# Antibody Fv variants against a DUF192 domain-containing protein

Target, from a Clostridiales bacterium: MKNYTNITKEGRIILENVRVAGTYFGRLRGLMMKKSFGGDGGLLLLPCRQIHTFMMKFPIDAVFLSREQEVVHIERALMPGRVTPYIKNAWSVLEAAIGFAGEYGLEVGDRLRLEGRGSPDEQ

Starting Fv: VH: EVQLVQSGAEVKKPGSSVKVSCKASGYTFTSSRMHWVRQAPGQGLEWIGYINPKNGDTKYAQKFQGRVTLTSDKSTSTAYMELSSLRSEDTAVYYCARRSTVTLLLDVWGQGTTVTVSS VL: DIQMTQSPSSLSASVGDRVTITCRASEHNDLLVSWYQQKPGKVPKLLIYNAKFLEEGVPSRFSGSGSGTDFTLTISSLQPEDVATYYCQHHRKLTYTFGQGTRLEIK

In silico complex, binder last:
Amino acid sequence: MKNYTNITKEGRIILENVRVAGTYFGRLRGLMMKKSFGGDGGLLLLPCRQIHTFMMKFPIDAVFLSREQEVVHIERALMPGRVTPYIKNAWSVLEAAIGFAGEYGLEVGDRLRLEGRGSPDEQ
Amino acid sequence: EVQLVQSGAEVKKPGSSVKVSCKASGYTFTSSRMHWVRQAPGQGLEWIGYINPKNGDTKYAQKFQGRVTLTSDKSTSTAYMELSSLRSEDTAVYYCARRSTVTLLLDVWGQGTTVTVSS
Amino acid sequence: DIQMTQSPSSLSASVGDRVTITCRASEHNDLLVSWYQQKPGKVPKLLIYNAKFLEEGVPSRFSGSGSGTDFTLTISSLQPEDVATYYCQHHRKLTYTFGQGTRLEIK
Repeated sequence: MKNYTNITKEGRIILENVRVAGTYFGRLRGLMMKKSFGGDGGLLLLPCRQIHTFMMKFPIDAVFLSREQEVVHIERALMPGRVTPYIKNAWSVLEAAIGFAGEYGLEVGDRLRLEGRGSPDEQ
Repeated sequence: EVQLVQSGAEVKKPGSSVKVSCKASGYTFTSSRMHWVRQAPGQGLEWIGYINPKNGDTKYAQKFQGRVTLTSDKSTSTAYMELSSLRSEDTAVYYCARRSTVTLLLDVWGQGTTVTVSS
Repeated sequence: DIQMTQSPSSLSASVGDRVTITCRASEHNDLLVSWYQQKPGKVPKLLIYNAKFLEEGVPSRFSGSGSGTDFTLTISSLQPEDVATYYCQHHRKLTYTFGQGTRLEIK
């Protein structure tokens, strides 16, 4: 069974069909990816305060969120083969296409919302 | 093969409006935003705006606010750009272009539609 | 809106030359700059995204670099088929802005 969410900022959907994975499913993040996150969206690691990209084949943006879904740290254009800092006040990490954070003007302090889903939007 | 095929050339009088179509094929139409860009004769590229066909969300360049309307029809996989209150300065080639979900940039372009505004 | 200023506005070079085109953004940030090529009579084609990454199928003689407000597109060894107008483009906060273009010709 797969868990998915949409991500919104100020009422606007900014990512759809984001796959949700726990740390014990860390192998799912990026292992299945070739040049992208597959069916769009991204990967939300929960709980997570630090990531690595050793199994990635493409760069990403990684957005670290508090328990309240506030942006607390952003790794822009994170290359394969890297380890991020451990972000003490993070609770989850949103991984998305390179340039995503800039496309939506995300900054530390922004509030996001998760809108959980039982299955992906096929349309 | 991903393709964007646009409607044919238009000749319009000042003050009228034009509606250009862009039919998409070879991908899931609702998975990517569709952008519109124009190019006046001998000039550079100018971004007009986008539509997200999945939910109808739009954004327009400030210059075009109030004159442009972007729409789409999921059932025909077709995006539309309507520009009203036409002036001679609106004479240009109008392109539709797809936003890539991999690069977030415009990776597939329609062939362009020439709109000529003259008295 | 961010303004993107390209230089030079036009350029003539010989086959085999190293060509550099620059683009300056009106404000500093973590800019998402891309480069497009438009050959005469053709539609634009994406070459470079996120300042330095080649789009699939783009020849390796093309490269991009830069950060902050200053960005460059380089052709390491100019070929006849590279005659085109080149545009930088910035996108942020769902808004796209093109530079005015640089026309490249062969001497």

The modelled site comprised a target strand and loop around R12 to E16, the loop at A97 to G99, and the following helix bearing E103 and Y104. The heavy (VH) and light (VL) chains met it with salt bridges, backbone hydrogen bonds and nonpolar packing. Each chain is numbered sequentially. All structures and binding effects were computed, and none was measured.

## 1. CDR-L1

Introducing VL D30->Q and L32->R lowered predicted binding sharply. VL D30 had formed a salt bridge with target R76, while VL L32 lay against target G99 and G102. The variant could not be placed reliably, but removing an acid and adding a base near an arginine may have been unfavorable.

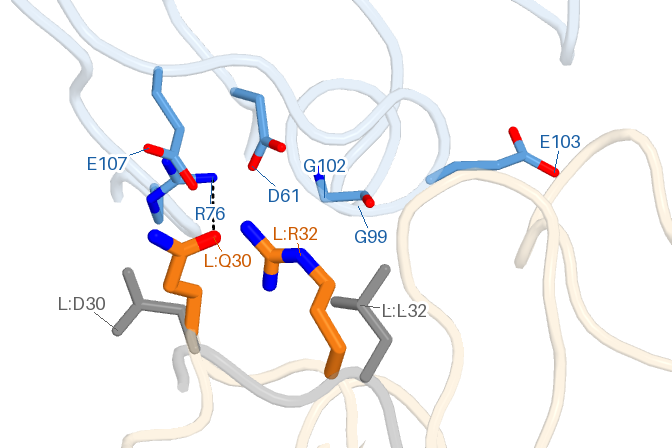
VL L32->R and D30->Q near target R76, G99 and G102, with old side chains gray, new ones orange and target residues blue. Throughout, dashed lines are the polar contacts of just the one model drawn; a bond that most other predictions lack is treated as absent in the text.

## 2. CDR-H1 and CDR-H2

VH T30->F with D57->W gave a predicted affinity loss. VH position 30 made no lasting contact either way. In CDR-H2, tryptophan exchanged the salt bridge to target R12 for packing on R12 and I13, and VL L94 lost its contact with R12. The added surface apparently did not repay the lost charge pair.

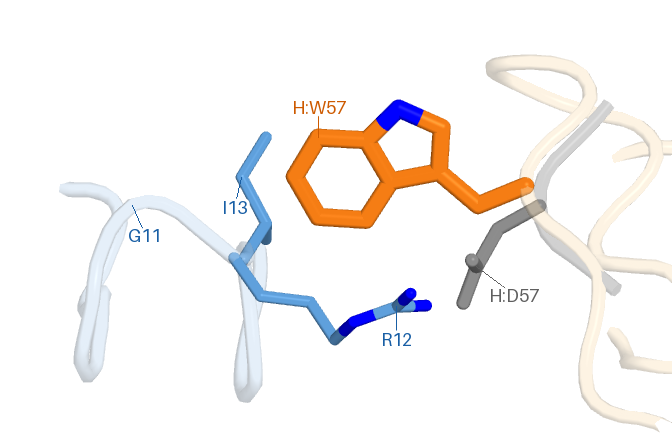
VH D57->W beside target G11, R12 and I13.

## 3. CDR-H3 and CDR-L1

The VH V102->Y, VL L32->G mutant looked like a large step backward in the model, and its binding mode was uncertain. Tyrosine may have been too bulky where valine had touched target S36, while glycine removed the side chain covering target G99 and G102. The two effects could not be separated.

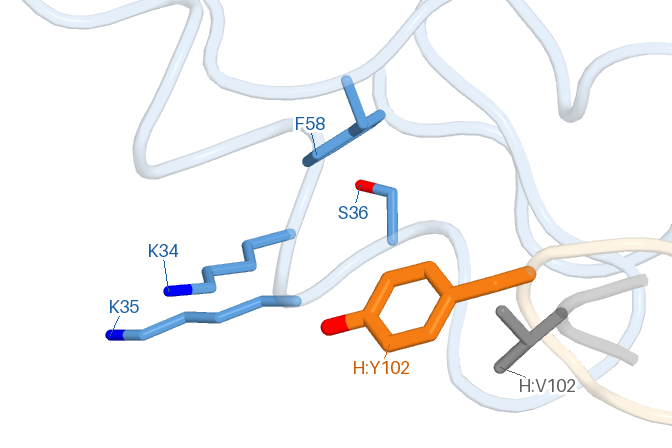
VH V102->Y near target K35, S36 and F58.

## 4. CDR-H3 and CDR-L3

VH L104->V with VL R92->A was predicted to come out level with the best design so far. Leucine had packed against target A97, G99, F100 and E103, whereas the shorter valine reached only G99. Alanine gave up the salt bridge to target E107, and VH V102 left target S36. These losses did not explain the unchanged result, and the mutations were not kept.

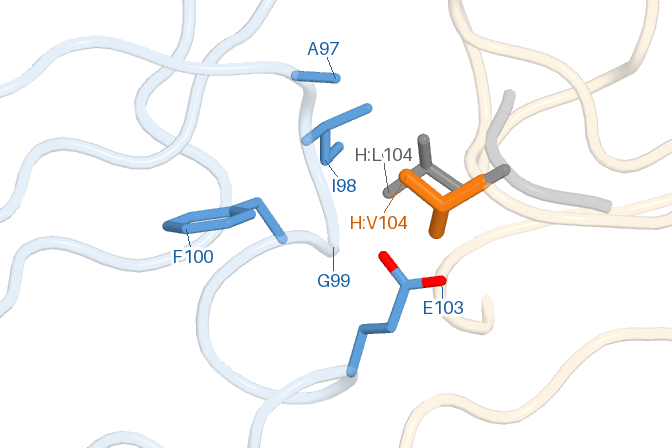
VH L104->V beside target A97, G99, F100 and E103.

## 5. CDR-L3

The VL R92->Y, T95->L variant performed better than the starting design in the prediction, and both mutations were carried forward. Tyrosine traded the salt bridge with target E107 for packing on G102 and G105, whose lack of side chains can let a ring approach the backbone. VL position 95 had no stable contact before or after. Nearby, VL L94 gained packing against target E103 and VL Y96 a hydrogen bond to it, suggesting a better-seated loop.

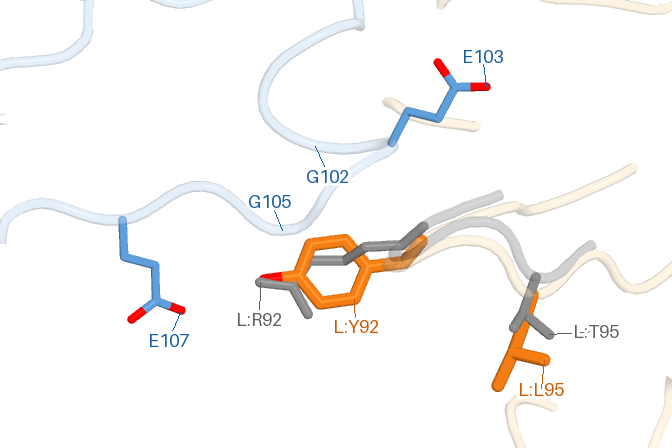
VL R92->Y and T95->L with target G102, E103, G105 and E107.

## 6. CDR-H2, CDR-H3 and CDR-L3

With VH N55->D, S100->N and V102->A and VL L95->Q, computed binding held steady. VH D55 in CDR-H2 packed on target I13, which asparagine had only grazed. VH A102 lost target S36 and just brushed A97, and VH R33 lost its hydrogen bond to target Y104. The other mutated positions made no firm contact. Gains and losses may have cancelled, and nothing was retained.

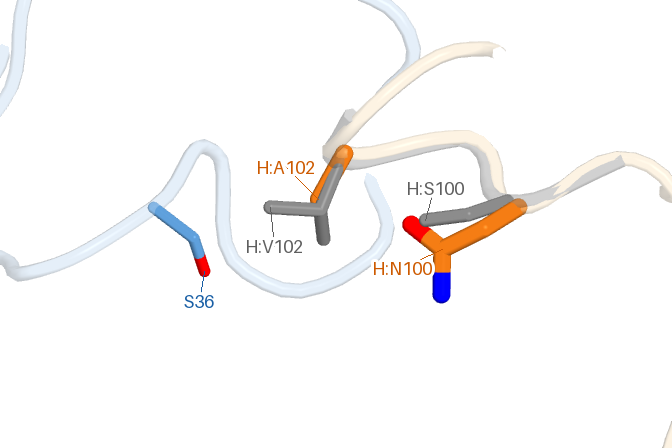
VH V102->A and S100->N with target S36.

## 7. CDR-H2 and the VL loops

Introducing VH D57->E and VL L32->Q, F53->I and Y96->K left predicted binding intact. Glutamate preserved the salt bridge to target R12. VL Q32 kept only target G102, VL I53 in CDR-L2 kept M79 but lost P59 and I98, and VL K96 no longer engaged E103. A new salt bridge from VH R99 to target D40 may have compensated. The best design so far was unchanged.

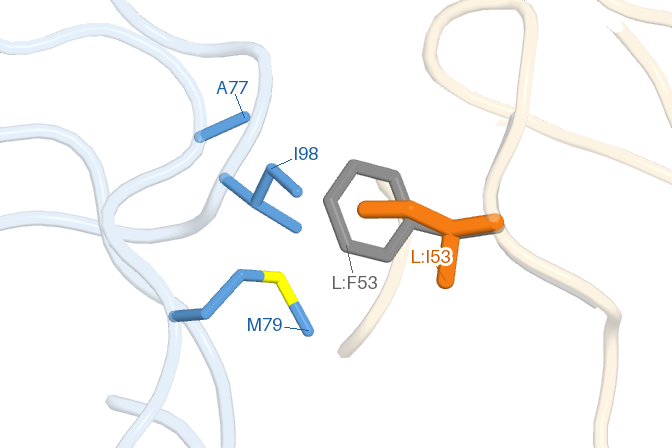
VL F53->I near target A77, M79 and I98, with the old binder laid onto the new pose.

## 8. CDR-L1 and CDR-L3

VL L31->I with Y96->S produced a drop in predicted affinity. VL position 31 had no consistent contact in either form. The short serine lost the hydrogen bond to target E103, and VH Y50 lost its bond to target R12, although VL Y92 gained one to target E107. Lysine had also lost the E103 bond without a net penalty, so that loss alone was an incomplete explanation.

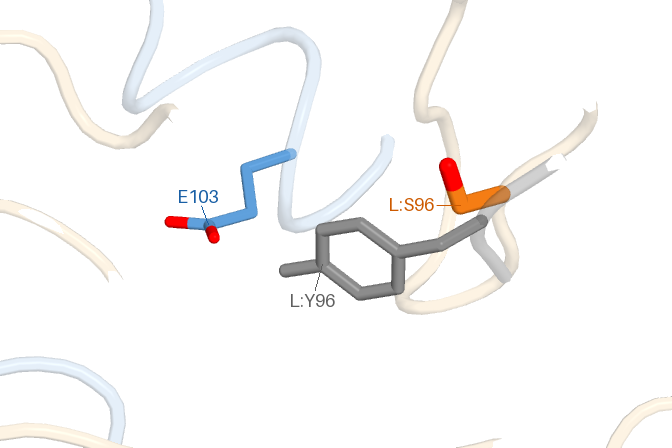
VL Y96->S with target E103.

## 9. CDR-H1, CDR-H2 and the CDR-L2 region

The mutant carrying VH R33->K and D57->W with VL Y49->L and F53->W looked far worse in the model and had no dependable pose. VH R33 in CDR-H1 had bonded to target E103 and Y104, an arrangement lysine may not reproduce. VH D57 had paired with target R12, and VL framework residue Y49 had joined F53 on target I98. Any of these changes could have contributed.

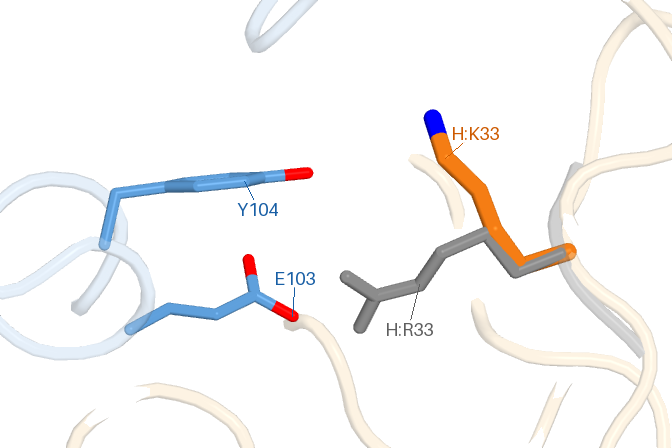
VH R33->K near target E103 and Y104, with the variant laid onto the earlier design's pose.

## 10. CDR-H2 and the VL framework

VH Y50->F with VL Y49->L was expected to fall behind the best design so far. Without its hydroxyl, VH F50 lost the hydrogen bond to target R12. VL L49 did not hold target I98, and VL F53 lost that contact too, while VL L32 left target G99 and G102. The ring of VL Y49 may therefore have supported the surrounding packing.

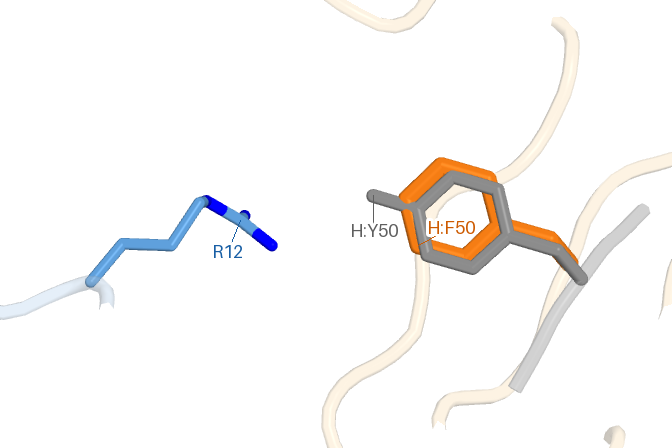
VH Y50->F beside target R12.

## 11. CDR-H3, CDR-L1 and CDR-L3

The variant combining VH V102->I with VL L31->G, L94->E and Y96->R was predicted to outperform the best design so far, and all four mutations were adopted. VL E94 turned packing against target R12 into a salt bridge and kept its backbone hydrogen bond to E103. VL R96 replaced a hydrogen bond to target E103 with a salt bridge. VH I102 still touched target S36, and VL G31 made no stable contact.

VH R33 switched from target E103 to E16 and the backbone of I13 and I14, while VH K54 and D57 lost their salt bridges. Matching charges from CDR-L3 was a plausible source of the gain, although no mutation was isolated.

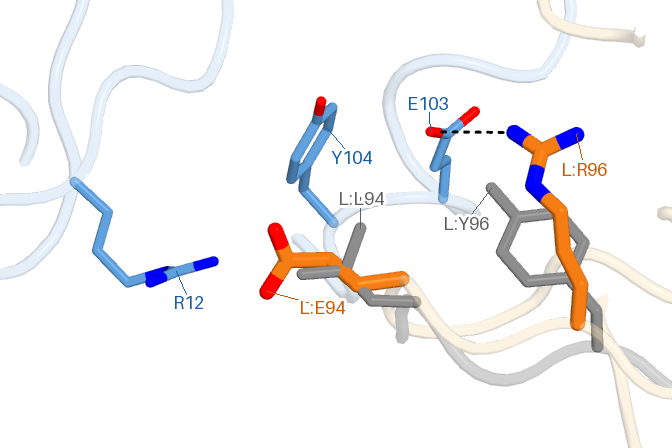
VL L94->E and Y96->R with target R12, E103 and Y104.

## 12. CDR-H2, CDR-H3, CDR-L1 and the VL framework

With VH D57->G and L104->K and VL L32->F and Y49->D, computed binding deteriorated severely, and no trustworthy complex emerged. Charges replaced VH L104 and VL Y49, which had covered the largely nonpolar target stretch from A97 to F100, and burying them would probably be costly. Glycine also removed a side chain lying against target R12, and phenylalanine added bulk where leucine had met target G99 and G102.

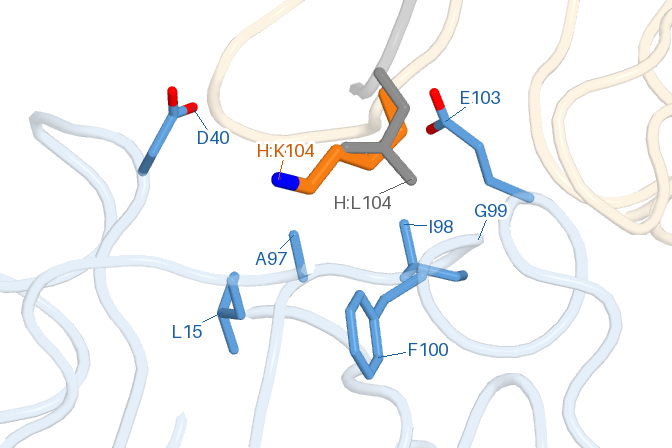
VH L104->K near target D40, A97, G99, F100 and E103.

## 13. CDR-H2, CDR-H3, the VL framework and CDR-L3

Introducing VH D57->Y and L104->E with VL Y49->L and E94->Y greatly reduced predicted binding and left the pose unresolved. Both acids beside target R12 were removed, as was a ring on target I98. VH E104 placed a negative charge where leucine had touched target E103, possibly causing repulsion.

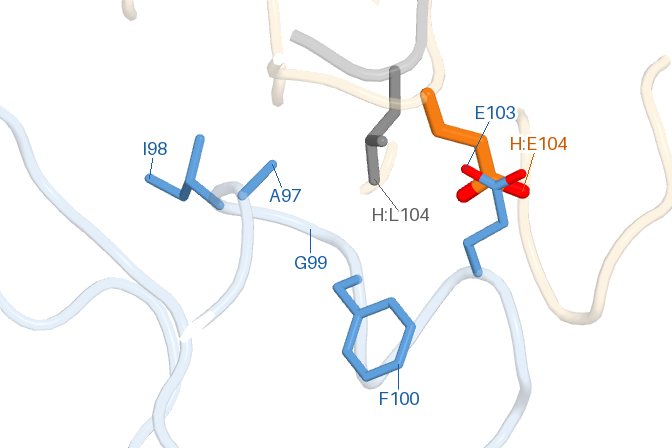
VH L104->E near target G99, F100 and E103, with the variant laid onto the earlier design's pose.

## 14. CDR-H3, CDR-L1 and the CDR-L2 region

VH L104->Y with VL L32->G, Y49->F and F53->I gave a loss of predicted affinity. The new VH tyrosine kept the leucine's contacts, added target I98 and hydrogen-bonded to the backbone of target G39. However, VL G32 lost its packing, VL F49 and I53 only skimmed target I98, and VH R33 let go of target I14 and E16. These losses seemed to outweigh the gains, which included salt bridges from VH K54 and R99.

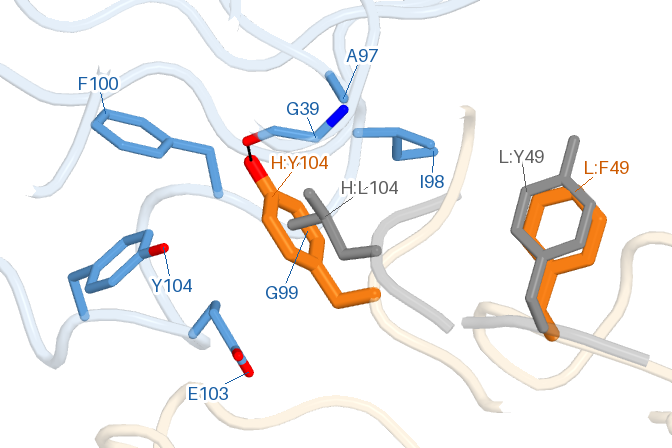
VH L104->Y and VL Y49->F with target G39, I98, F100 and E103.

## 15. CDR-H1, CDR-L2 and CDR-L3

The VH R33->P, VL F53->H, E94->Y and R96->W mutant looked like a major setback in the model, with no credible placement. It removed the side chains that had formed salt bridges to target E16, R12 and E103, and put a more polar ring where VL F53 had met target M79 and I98. The lost charge pairing was a likely contributor.

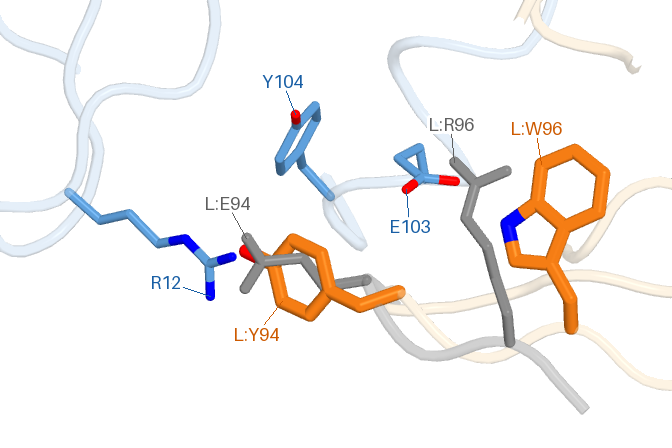
VL E94->Y and R96->W near target R12, E103 and Y104.

## 16. CDR-H1 and CDR-L2

VH S32->H with VL K52->A was predicted to finish on par with the best design so far and was not kept. Serine had only grazed target E16, and neither new residue made a lasting contact, consistent with peripheral positions. VH K54 lost its packing on target I13 without evident cost.

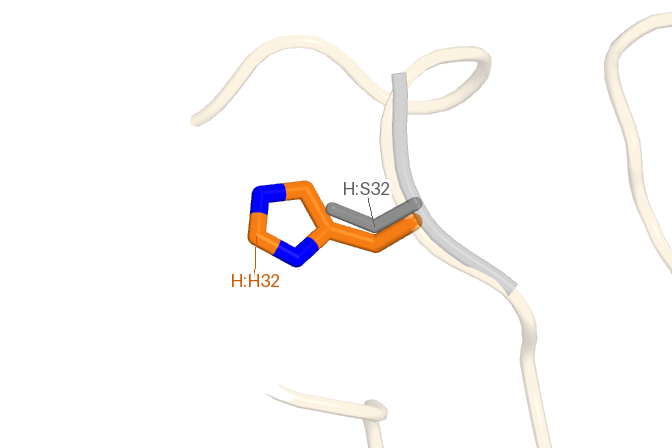
VH S32->H, with no target residue close enough to be drawn.

## Final design and target preferences

The best design overall was variant 11, which carried VH V102->I and VL L31->G, R92->Y, L94->E, T95->L and Y96->R. It was predicted to bind far better than the start, with a confidently modelled interface.

Final Fv: VH: EVQLVQSGAEVKKPGSSVKVSCKASGYTFTSSRMHWVRQAPGQGLEWIGYINPKNGDTKYAQKFQGRVTLTSDKSTSTAYMELSSLRSEDTAVYYCARRSTITLLLDVWGQGTTVTVSS VL: DIQMTQSPSSLSASVGDRVTITCRASEHNDGLVSWYQQKPGKVPKLLIYNAKFLEEGVPSRFSGSGSGTDFTLTISSLQPEDVATYYCQHHYKELRTFGQGTRLEIK

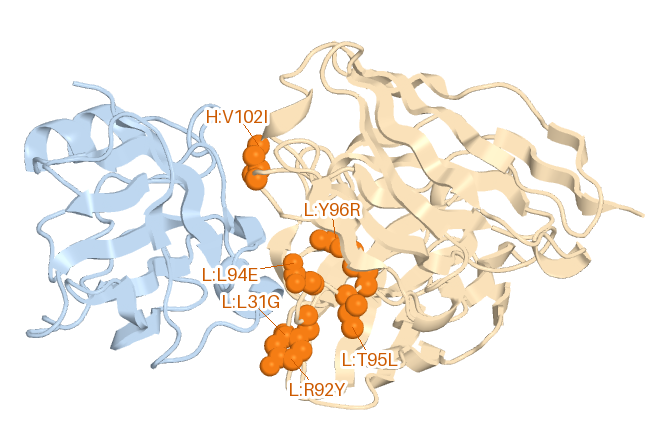
The final complex, with the target pale blue, the binder pale orange and side chains that differ from the start shown as orange spheres.

The predictions favored complementary charges and hydrogen bonds around target R12 and E103. Target R12 was met by an acid at VL 94, the hydroxyl of VH Y50 and VH D57, where glutamate had also been tolerated. Target E103 paired with arginines at VL 96 and VH 99 and hydrogen-bonded to the backbone of VL 93 and 94. VH R33 bridged the target strand, E16 and Y104, and VL D30 paired with target R76.

The neighboring target surface from A97 to G105 favored uncharged packing: leucine or valine at VH 104, leucine at VL 32, tyrosine at VL 49 and 92, and phenylalanine at VL 53. The predictions argued against charges at VH 104, aromatics at VH 57, glycine or large side chains at VL 32, and replacing VH R33 or VL Y49. Because every variant combined mutations, these preferences remained inferences.